The surface this nanobody covers combines a helical patch with neighboring strands and loops, offering exposed aromatic rings and several positive charges. It belongs to a PadR family transcriptional regulator from Actinomycetota. All structures and binding outcomes here are computed, not measured.

Target sequence: MRGVLGLCVLRTVADGDTYGYAIAQGLERAGLGTVKGGTLYPLLSRFESAGLLEAQWEPGDGGPGRKHYRLTEDGHRELREGSARWARFADLTRTRLTGHPPATGPATTPRKQP

Starting nanobody: QWQLVESGGGLVQAGGSLRLSCTASGFTEIPDMTGWYRQTAGNEREWVALILNDGSASYADSVKGRFTISRDNAKNTVYLQMNSLKPEDTAVYYCTALYIDKARGGEDVYWGQGTPVTVSS

Folding the sequences together gives this model.
């Protein structure tokens, strides 16, 4: 969960969903189901502490500020590299679990359909 | 008018304990999340702990096992019990409260003023 969900969170922030509630909605749109605050907020906090996300504050007009996240350079790097690692792992395990060849195998010409 | 007031900071020797308090007033509802951050001179704020309105708590790895966050809803107060303190725990500690605004699709975040903690070796 933490590995894949974390990458999806980074992707969702990179796509422009920049605060906790919007991130949760983006994950749901992507088909990851309802992600509860008890899972999401600690993950965001750990990413901030690890320097993968940084908080930016939208000033409040006479009230509280709104917190927005953006990926740092390290965050973008982790998204790229972590996604590549996960994709390789997913291809390996998919073959073992289904008995079908990897989806990202060597270049294949699309088969014609009737 | 809302207020988040931290208290309980001070000077303590390594190995000692402190309990920080964050008391909220002027809010009509319990926050969806209350958290603690800390900041050392010249560095960005670092997350320490959080507690959600369902009581679930989470901690940064650097404090796990030494710090405990808890809430007293009757007093509108969140506590951070800090045990086995180390010189690297020296920082200004800030309380935050987060409210989800589903109607406007956003999150309002409030900060306290900070309470300094110094842990001497």
């Amino acid at each position: 969960m933490r590995g894949v969900l974390g990458l999806c969170v980074l992707r969702t922030v990179a796509d422009g969903d920049t605060y906790g509630y919007a991130i949760a909605q983006g994950l749901e749109r992507a088909g990851l189901g309802t992600v509860k605050g008890g899972t999401l907020y600690p993950l965001l906090s750990r990413f901030e502490s690890a320097g993968l996300l940084e908080a930016q504050w939208e000033p409040g007009d006479g009230g509280p500020g709104r917190k927005h996240y953006r990926l740092t350079e390290d965050g973008h790097r982790e998204l790229r590299e972590g996604s590549a690692r996960w994709a390789r792992f997913a291809d390996l395990t998919r073959t073992r679990l289904t008995g079908h060849p990897p989806a990202t195998g060597p270049a294949t010409t699309p088969r014609k359909q009737p | 008018q809302w207020q988040l007031v931290e208290s309980g900071g001070g000077l303590v020797q390594a190995g000692g304990s402190l309990r920080l308090s964050c008391t909220a007033s002027g809010f009509t509802e319990i926050p969806d999340m209350t958290g603690w951050y800390r900041q050392t001179a010249g560095n960005e704020r670092e997350w320490v702990a959080l507690i959600l309105n369902d009581g679930s708590a989470s901690y940064a790895d650097s404090v796990k096992g030494r710090f405990t966050i808890s809430r007293d809803n009757a007093k509108n107060t969140v506590y951070l019990q800090m045990n086995s303190l180390k010189p690297e725990d020296t920082a200004v500690y800030y309380c935050t409260a987060l409210y989800i605004d589903k109607a406007r699709g956003g999150e309002d975040v409030y900060w306290g003023q900070g309470t300094p903690v110094t842990v001497s070796s």

Numbering is sequential along each chain, not by an antibody scheme, and substitutions are always in the binder. The starting design is the current lead. Its CDR2 lies against target G37, G38, Y41 and P42, while CDR3 reaches target Y19, Y21, W57 and P64 to R66.

Binder R104 sits near the like-charged target R66, and G106 grazes target Y19 and R66. Would R104G+G106P mature affinity?

Prediction: No, it erodes affinity sharply, and no reliable pose emerges. Any relief of repulsion may be outweighed by changes to the loop's backbone.

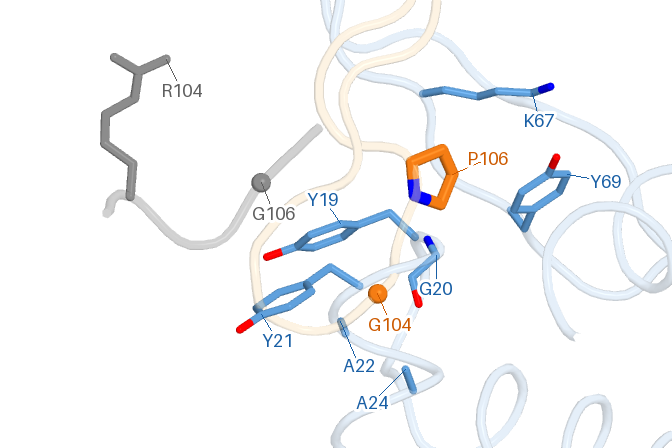
R104G+G106P is overlaid on the lead's pose near target Y19 and Y21, with old side chains gray, new ones orange and target residues blue. These views use one predicted model apiece and draw its polar contacts as dashes; a bond that most other predictions lack is treated as absent in the text.

Binder I100 rests against target Y21, while G106 has only glancing contacts. Is I100Y+G106S affinity-enhancing or affinity-reducing?

Prediction: Expected to be strongly reducing. The binder's placement is uncertain, but tyrosine may crowd the target ring, or serine may restrict the loop.

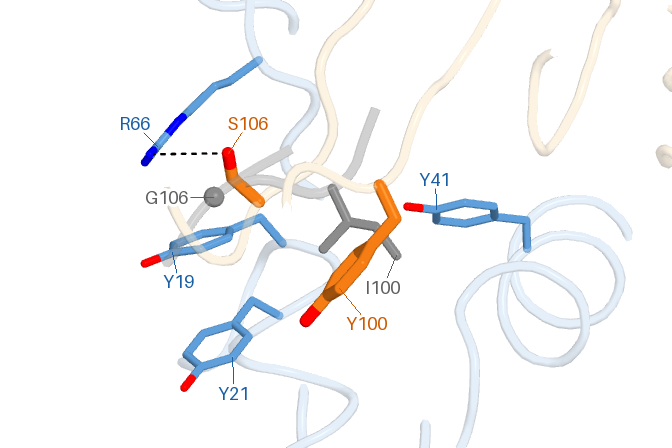
I100Y+G106S is shown with target Y19, Y21, Y41 and R66.

Binder L50 meets target Y41 and P42, L98 brushes Y41, K102 lies against Y21, and R104 is near R66. How does L50I+L98F+K102D+R104S affect affinity?

Prediction: Affinity decreases greatly. With four simultaneous changes and no dependable structure, the cause stays open.

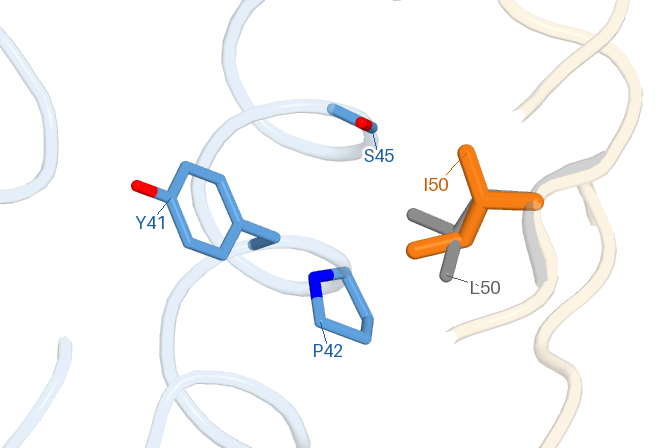
L50I is overlaid on the lead's pose beside target Y41, P42 and S45.

Binder D108 touches target P64 and forms a salt bridge with R66, while V109 contacts target W57 and hydrogen-bonds to G65, backbone to backbone. Does changing these along with L50 and G106, in L50H+G106R+D108F+V109T, make the association less stable?

Prediction: Yes, it becomes less stable. The pose is unresolved, though removing an acid and adding arginine near target R66 could be unfavorable.

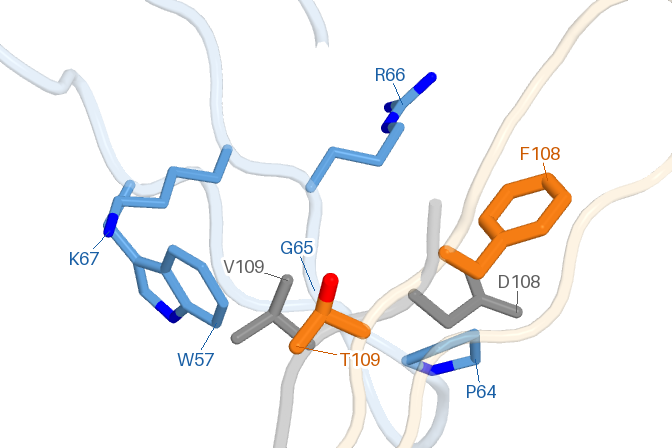
D108F+V109T is shown with target W57, P64, G65 and R66.

Binder L50 covers target Y41 and P42, and L52 covers G37 and G38. In short, what should L50P+L52V do to binding?

Prediction: Expected to diminish binding. No contacts can be trusted, but shorter side chains may miss the helix, and proline may distort the binder's strand.

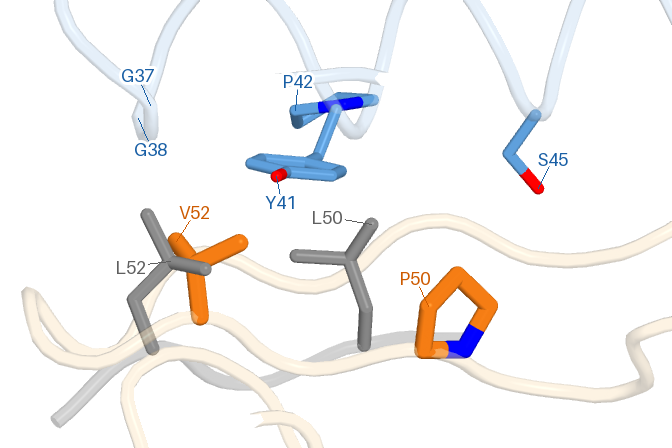
L50P+L52V is shown with target G37, G38, Y41 and P42.

Binder E107 hydrogen-bonds to target Y41 and the backbone of G20 and Y21. Binder R104 and D108 lie by target R66, and Y110 touches P64. Is R104H+E107T+D108Y+Y110G at least as good as the current lead?

Prediction: No, it falls far short, with no settled pose. One possible cause is that threonine cannot reach the glutamate's partners.

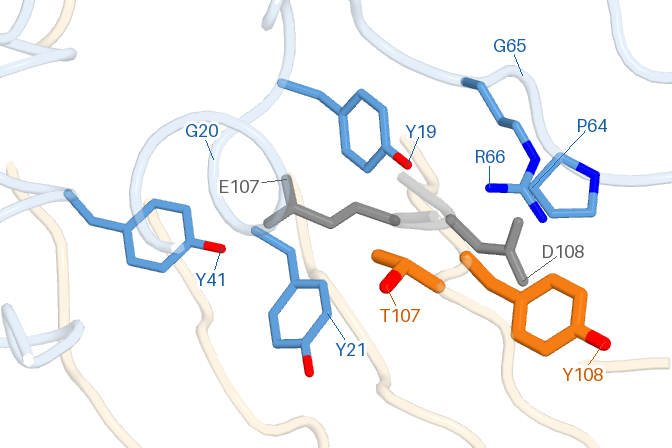
E107T+D108Y is overlaid on the lead's pose near target G20, Y21, Y41 and R66.

Binder S58 touches target P42, and D108 pairs with target R66. Would S58I+D108H count as affinity-maturing?

Prediction: No, it erodes affinity severely. The geometry is uncertain, so losing the acid and enlarging position 58 both remain suspects.

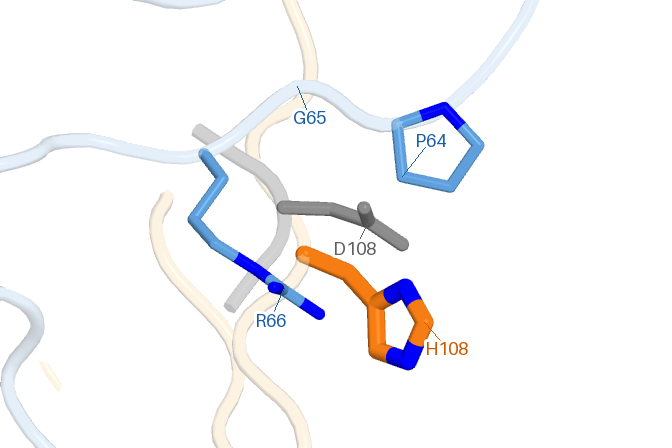
D108H is shown with target P64, G65 and R66.

Binder L50 and S58 both contact target P42. Should L50I+S58M enhance or reduce affinity?

Prediction: Expected to reduce it greatly. No clear arrangement emerges; altered branching or added bulk may fit poorly against the helix.

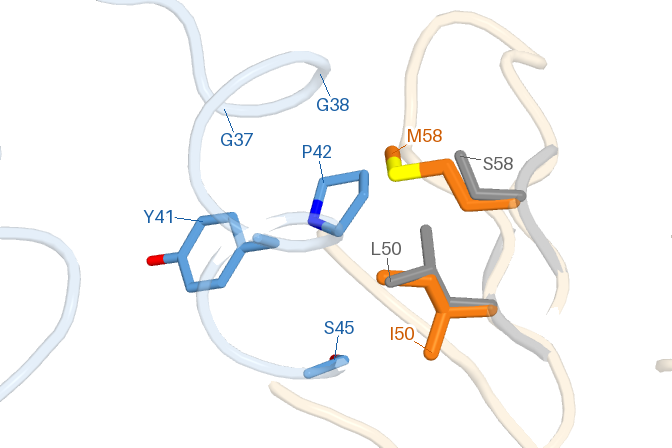
L50I+S58M is overlaid on the lead's pose near target Y41, P42 and S45.

Binder I100 leans on target Y21, and D108 on target P64 and R66. What does I100M+D108L do to affinity?

Prediction: Affinity decreases. Leucine cannot keep the salt bridge, but without a reliable pose, that explanation is tentative and methionine may also contribute.

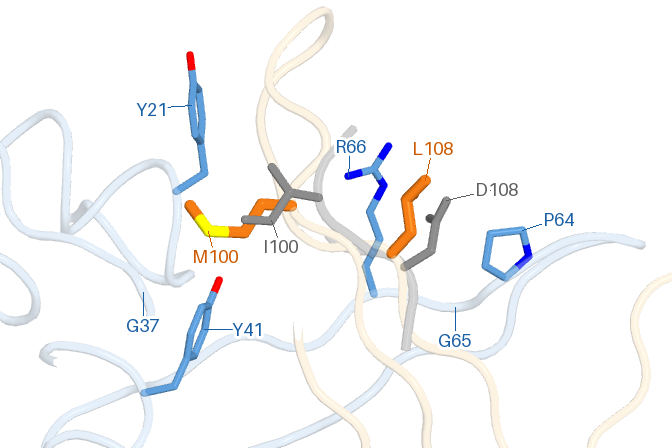
I100M+D108L is shown with target Y21, Y41, P64 and R66.

Binder S56 skims target G38, R104 and G106 lie near R66, and Y110 covers P64. Does S56G+R104G+G106K+Y110L destabilize the association?

Prediction: Yes, it becomes much less stable. The binder cannot be placed with confidence; redistributing glycines may alter the shapes its loops prefer.

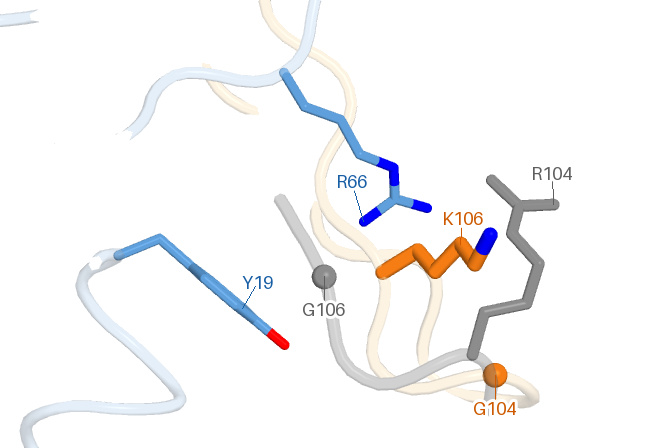
R104G+G106K is overlaid on the lead's pose beside target Y19 and R66.

Binder S58 meets target P42, while V109 meets target W57 and the G65 backbone. Briefly, what is the expected effect of S58D+V109Y?

Prediction: Expected to enhance binding. D58 adds a salt bridge to target R46, and Y109 keeps the valine's contacts while reaching target K67. Binder Y37 gains target W57 and I100 gains Y41, although L50 loses Y41 and D101 loses its bridge to R66. Charge pairing and broader aromatic packing could each explain the gain. This variant becomes the current lead.

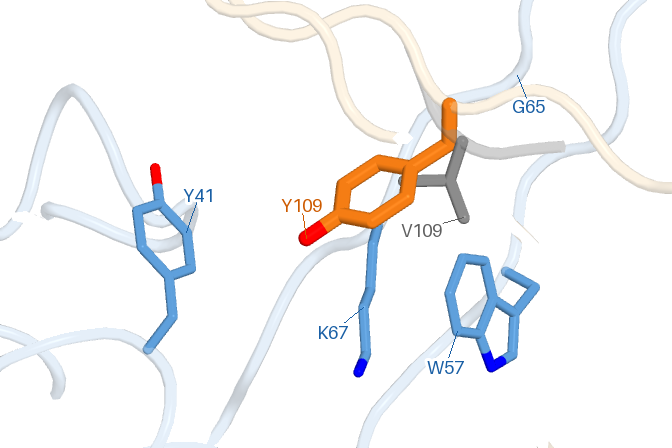
V109Y is shown with target Y41, W57, G65 and K67.

Binder L52 sits over target G37 and G38, and Y110 over P64. Does L52Y+Y110F at least match the current lead?

Prediction: No, it falls well short and lacks a credible pose. A rigid ring may be too bulky so near the target backbone, or the lost hydroxyl at 110 may matter.

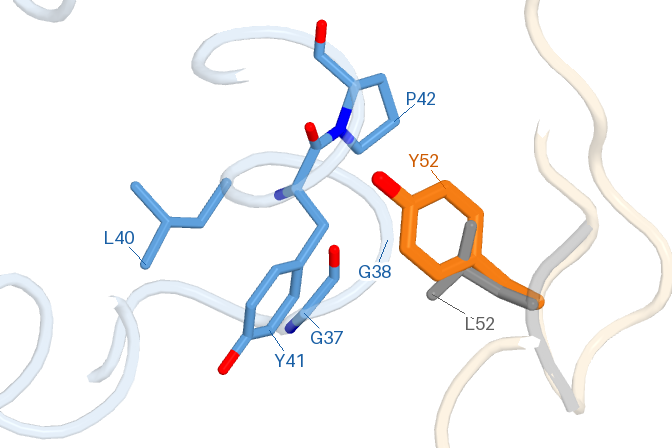
L52Y is overlaid on the lead's pose near target G37, G38 and Y41.

Binder D58 pairs with target R46, I100 touches Y21 and Y41, E107 bonds to G20, Y21 and Y41, and Y109 lies against W57 and K67. Would D58F+I100M+E107H+Y109M mature affinity?

Prediction: No, it erodes affinity heavily. The new contacts are unknown, but removing two well-paired acids and an aromatic ring plausibly weakens several anchors together.

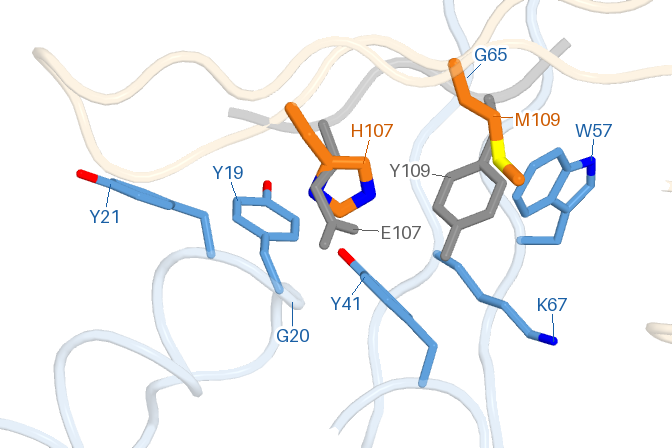
E107H+Y109M is shown with target G20, Y21, Y41, W57 and K67.

Binder L52 contacts target G37 and G38, and D108 bridges to target R66. Is L52M+D108Y enhancing or reducing?

Prediction: Expected to be neither, so the current lead stays. M52 additionally reaches target Y41, and Y108 lies against target P64 and R66, while binder E107 loses its packing with target Y21. New packing may roughly offset the lost salt bridge.

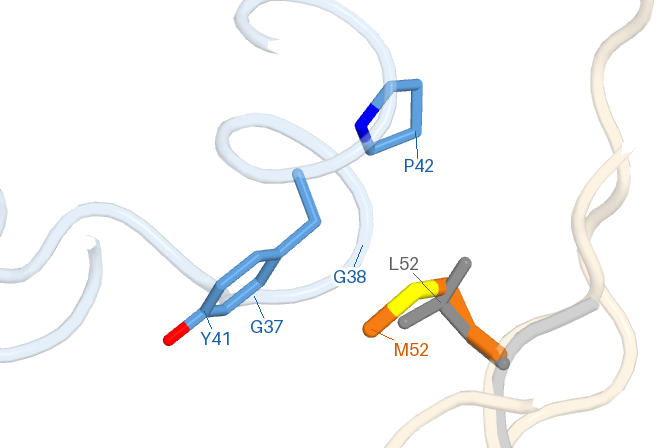
L52M is shown with target G37, G38, Y41 and P42.

Binder D108 and Y110 both touch target P64, with D108 also bridging to R66. How does affinity respond to D108F+Y110M?

Prediction: Affinity decreases. Both new residues retain target P64, but F108 does not engage R66. Binder Y37, L52 and D58 also lose contact with target W57, G37 and P42, respectively. The salt bridge seems to go uncompensated as the wider interface loosens.

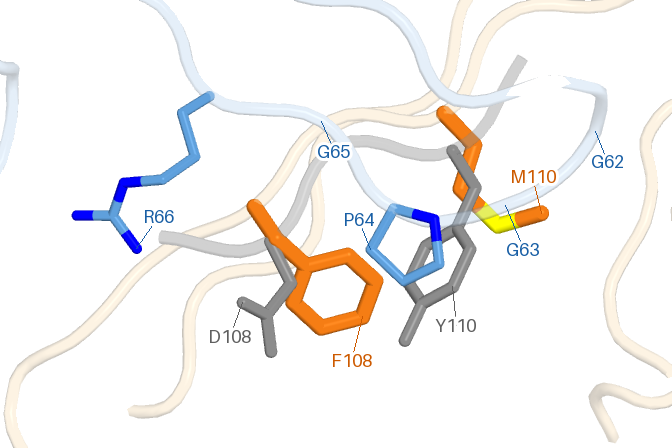
D108F+Y110M is shown with target P64, G65 and R66.

Binder K102 and G106 only graze target Y21, with G106 also near Y19; L52 covers target G37 and G38, and D108 pairs with R66. Does L52M+K102R+G106E+D108Y make the association less stable?

Prediction: No, it becomes more stable, and this variant is now the current lead. M52 again reaches target Y41, and Y108 covers P64 and R66. R102 settles against target Y21, and E106 forms a salt bridge with target R66. Because L52M+D108Y alone is neutral, the gain probably depends on K102R, G106E or both. The glutamate may restore the charge pairing given up at 108.

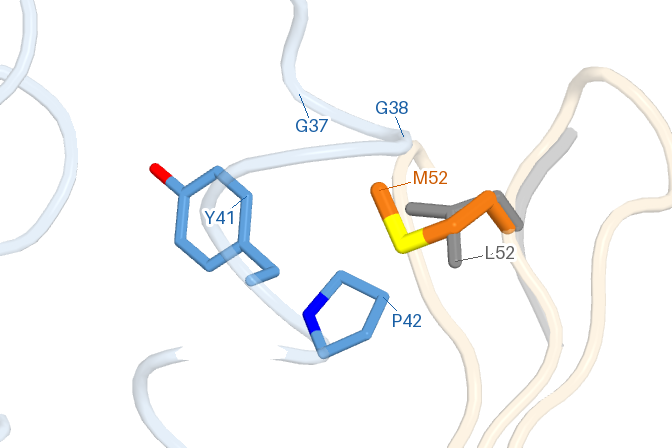
L52M is shown beside target G37, G38, Y41 and P42.

Binder E29 and Y99 make no lasting target contact, while M52 covers target G37, G38 and Y41, and R102 touches Y21. What should E29F+M52L+Y99R+R102K do?

Prediction: Expected to have no appreciable effect, leaving the current lead in place. F29 and R99 remain unengaged, L52 trades target Y41 for P42, and K102 keeps Y21. Binder Y108 loses target R66. Positions 52 and 102 appear to tolerate these conservative exchanges.

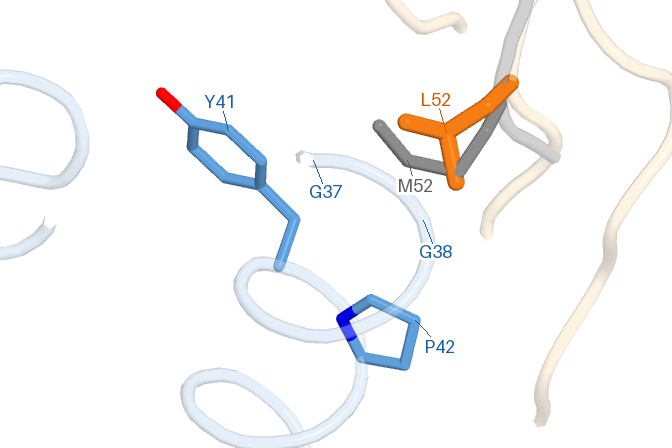
M52L is shown with target G37, G38, Y41 and P42.

Binder M52 rests on the target helix, S56 brushes G38, D58 bridges to R46, and Y109 contacts W57 and K67. Does M52L+S56V+D58S+Y109F clear the bar set by the current lead?

Prediction: No, it falls short. L52 again trades target Y41 for P42, V56 meets G38, and F109 preserves the tyrosine's contacts. Binder Y37 gains a hydrogen bond to target E48, but S58 lacks the bridge to R46. That loss is the likeliest cause, though it is not isolated.

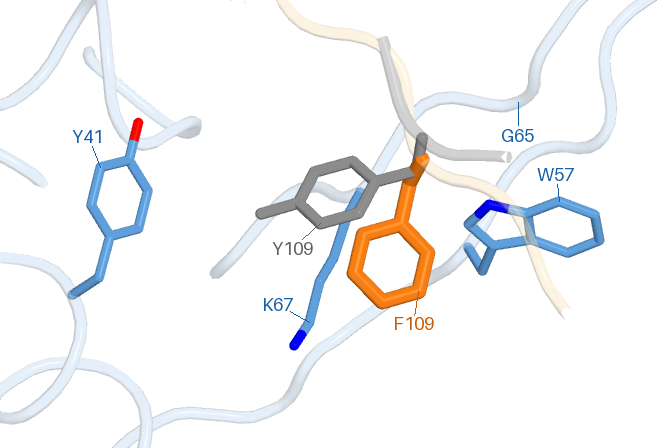
Y109F is shown with target Y41, W57, G65 and K67.

Binder M33 lies against target Y41, and S56 scarcely reaches target G38. Would M33E+S56V be an affinity-maturing change?

Prediction: Yes, it matures affinity and becomes the current lead. E33 only brushes target Y41, while V56 sits against G38. Binder Y37 gains a hydrogen bond to target E48, W47 reaches S49, and M52 reaches P42. Valine may suit the exposed glycine surface, but it also appears in the preceding, losing variant, and the contacts do not explain what E33 contributes.

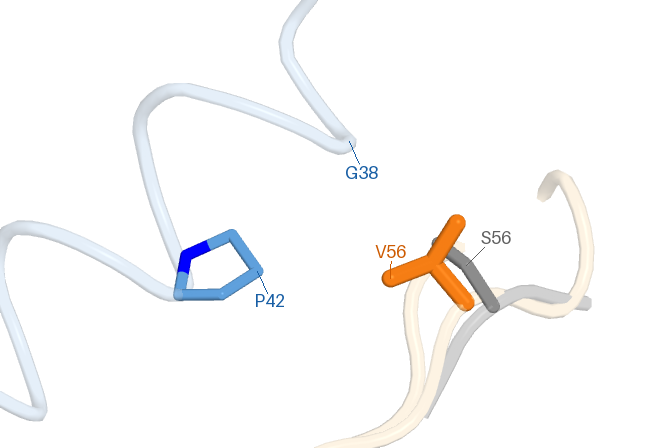
S56V is shown with target G38 and P42.

The best design overall carries M33E+L52M+S56V+S58D+K102R+G106E+D108Y+V109Y. Its modelled interface is confident, and it is predicted to bind far better than the start.

Final sequence: QWQLVESGGGLVQAGGSLRLSCTASGFTEIPDETGWYRQTAGNEREWVALIMNDGVADYADSVKGRFTISRDNAKNTVYLQMNSLKPEDTAVYYCTALYIDRARGEEYYYWGQGTPVTVSS

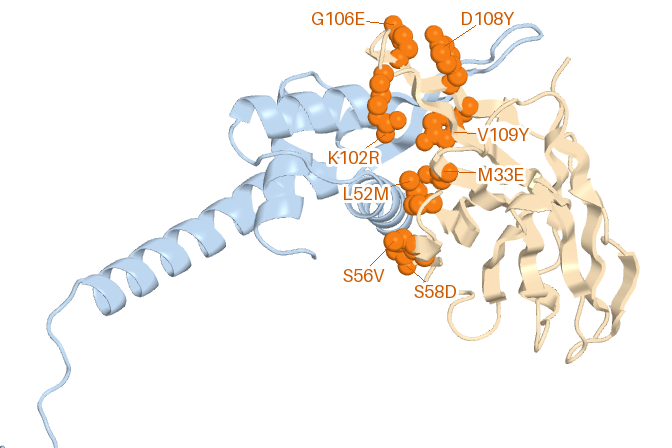
The final complex shows the target in pale blue and the binder in pale orange, with side chains that differ from the start as orange spheres.

The predictions favor a binder that meets this target's arginines with acids: D58 and framework D61 at target R46, and E106 at target R66. They favor keeping E107, which hydrogen-bonds to target G20, Y21 and Y41. Aliphatic side chains suit the helical patch, with leucine at binder position 50, methionine or leucine at 52, and valine at 56. Binder I100 and a long basic residue at 102 cover target Y21. Aromatic rings carry much of the rest: binder Y108 and Y110 on target P64, Y37, Y109 and W111 on target W57, and W47 along target S45, R46 and S49.

Since substitutions always come in groups, the cautions are inferences. The predictions disfavor replacing binder L50, I100, R104, E107 or Y110, placing a ring at 52 or a large hydrophobic residue at 58, and removing an acid beside a target arginine without supplying another contact.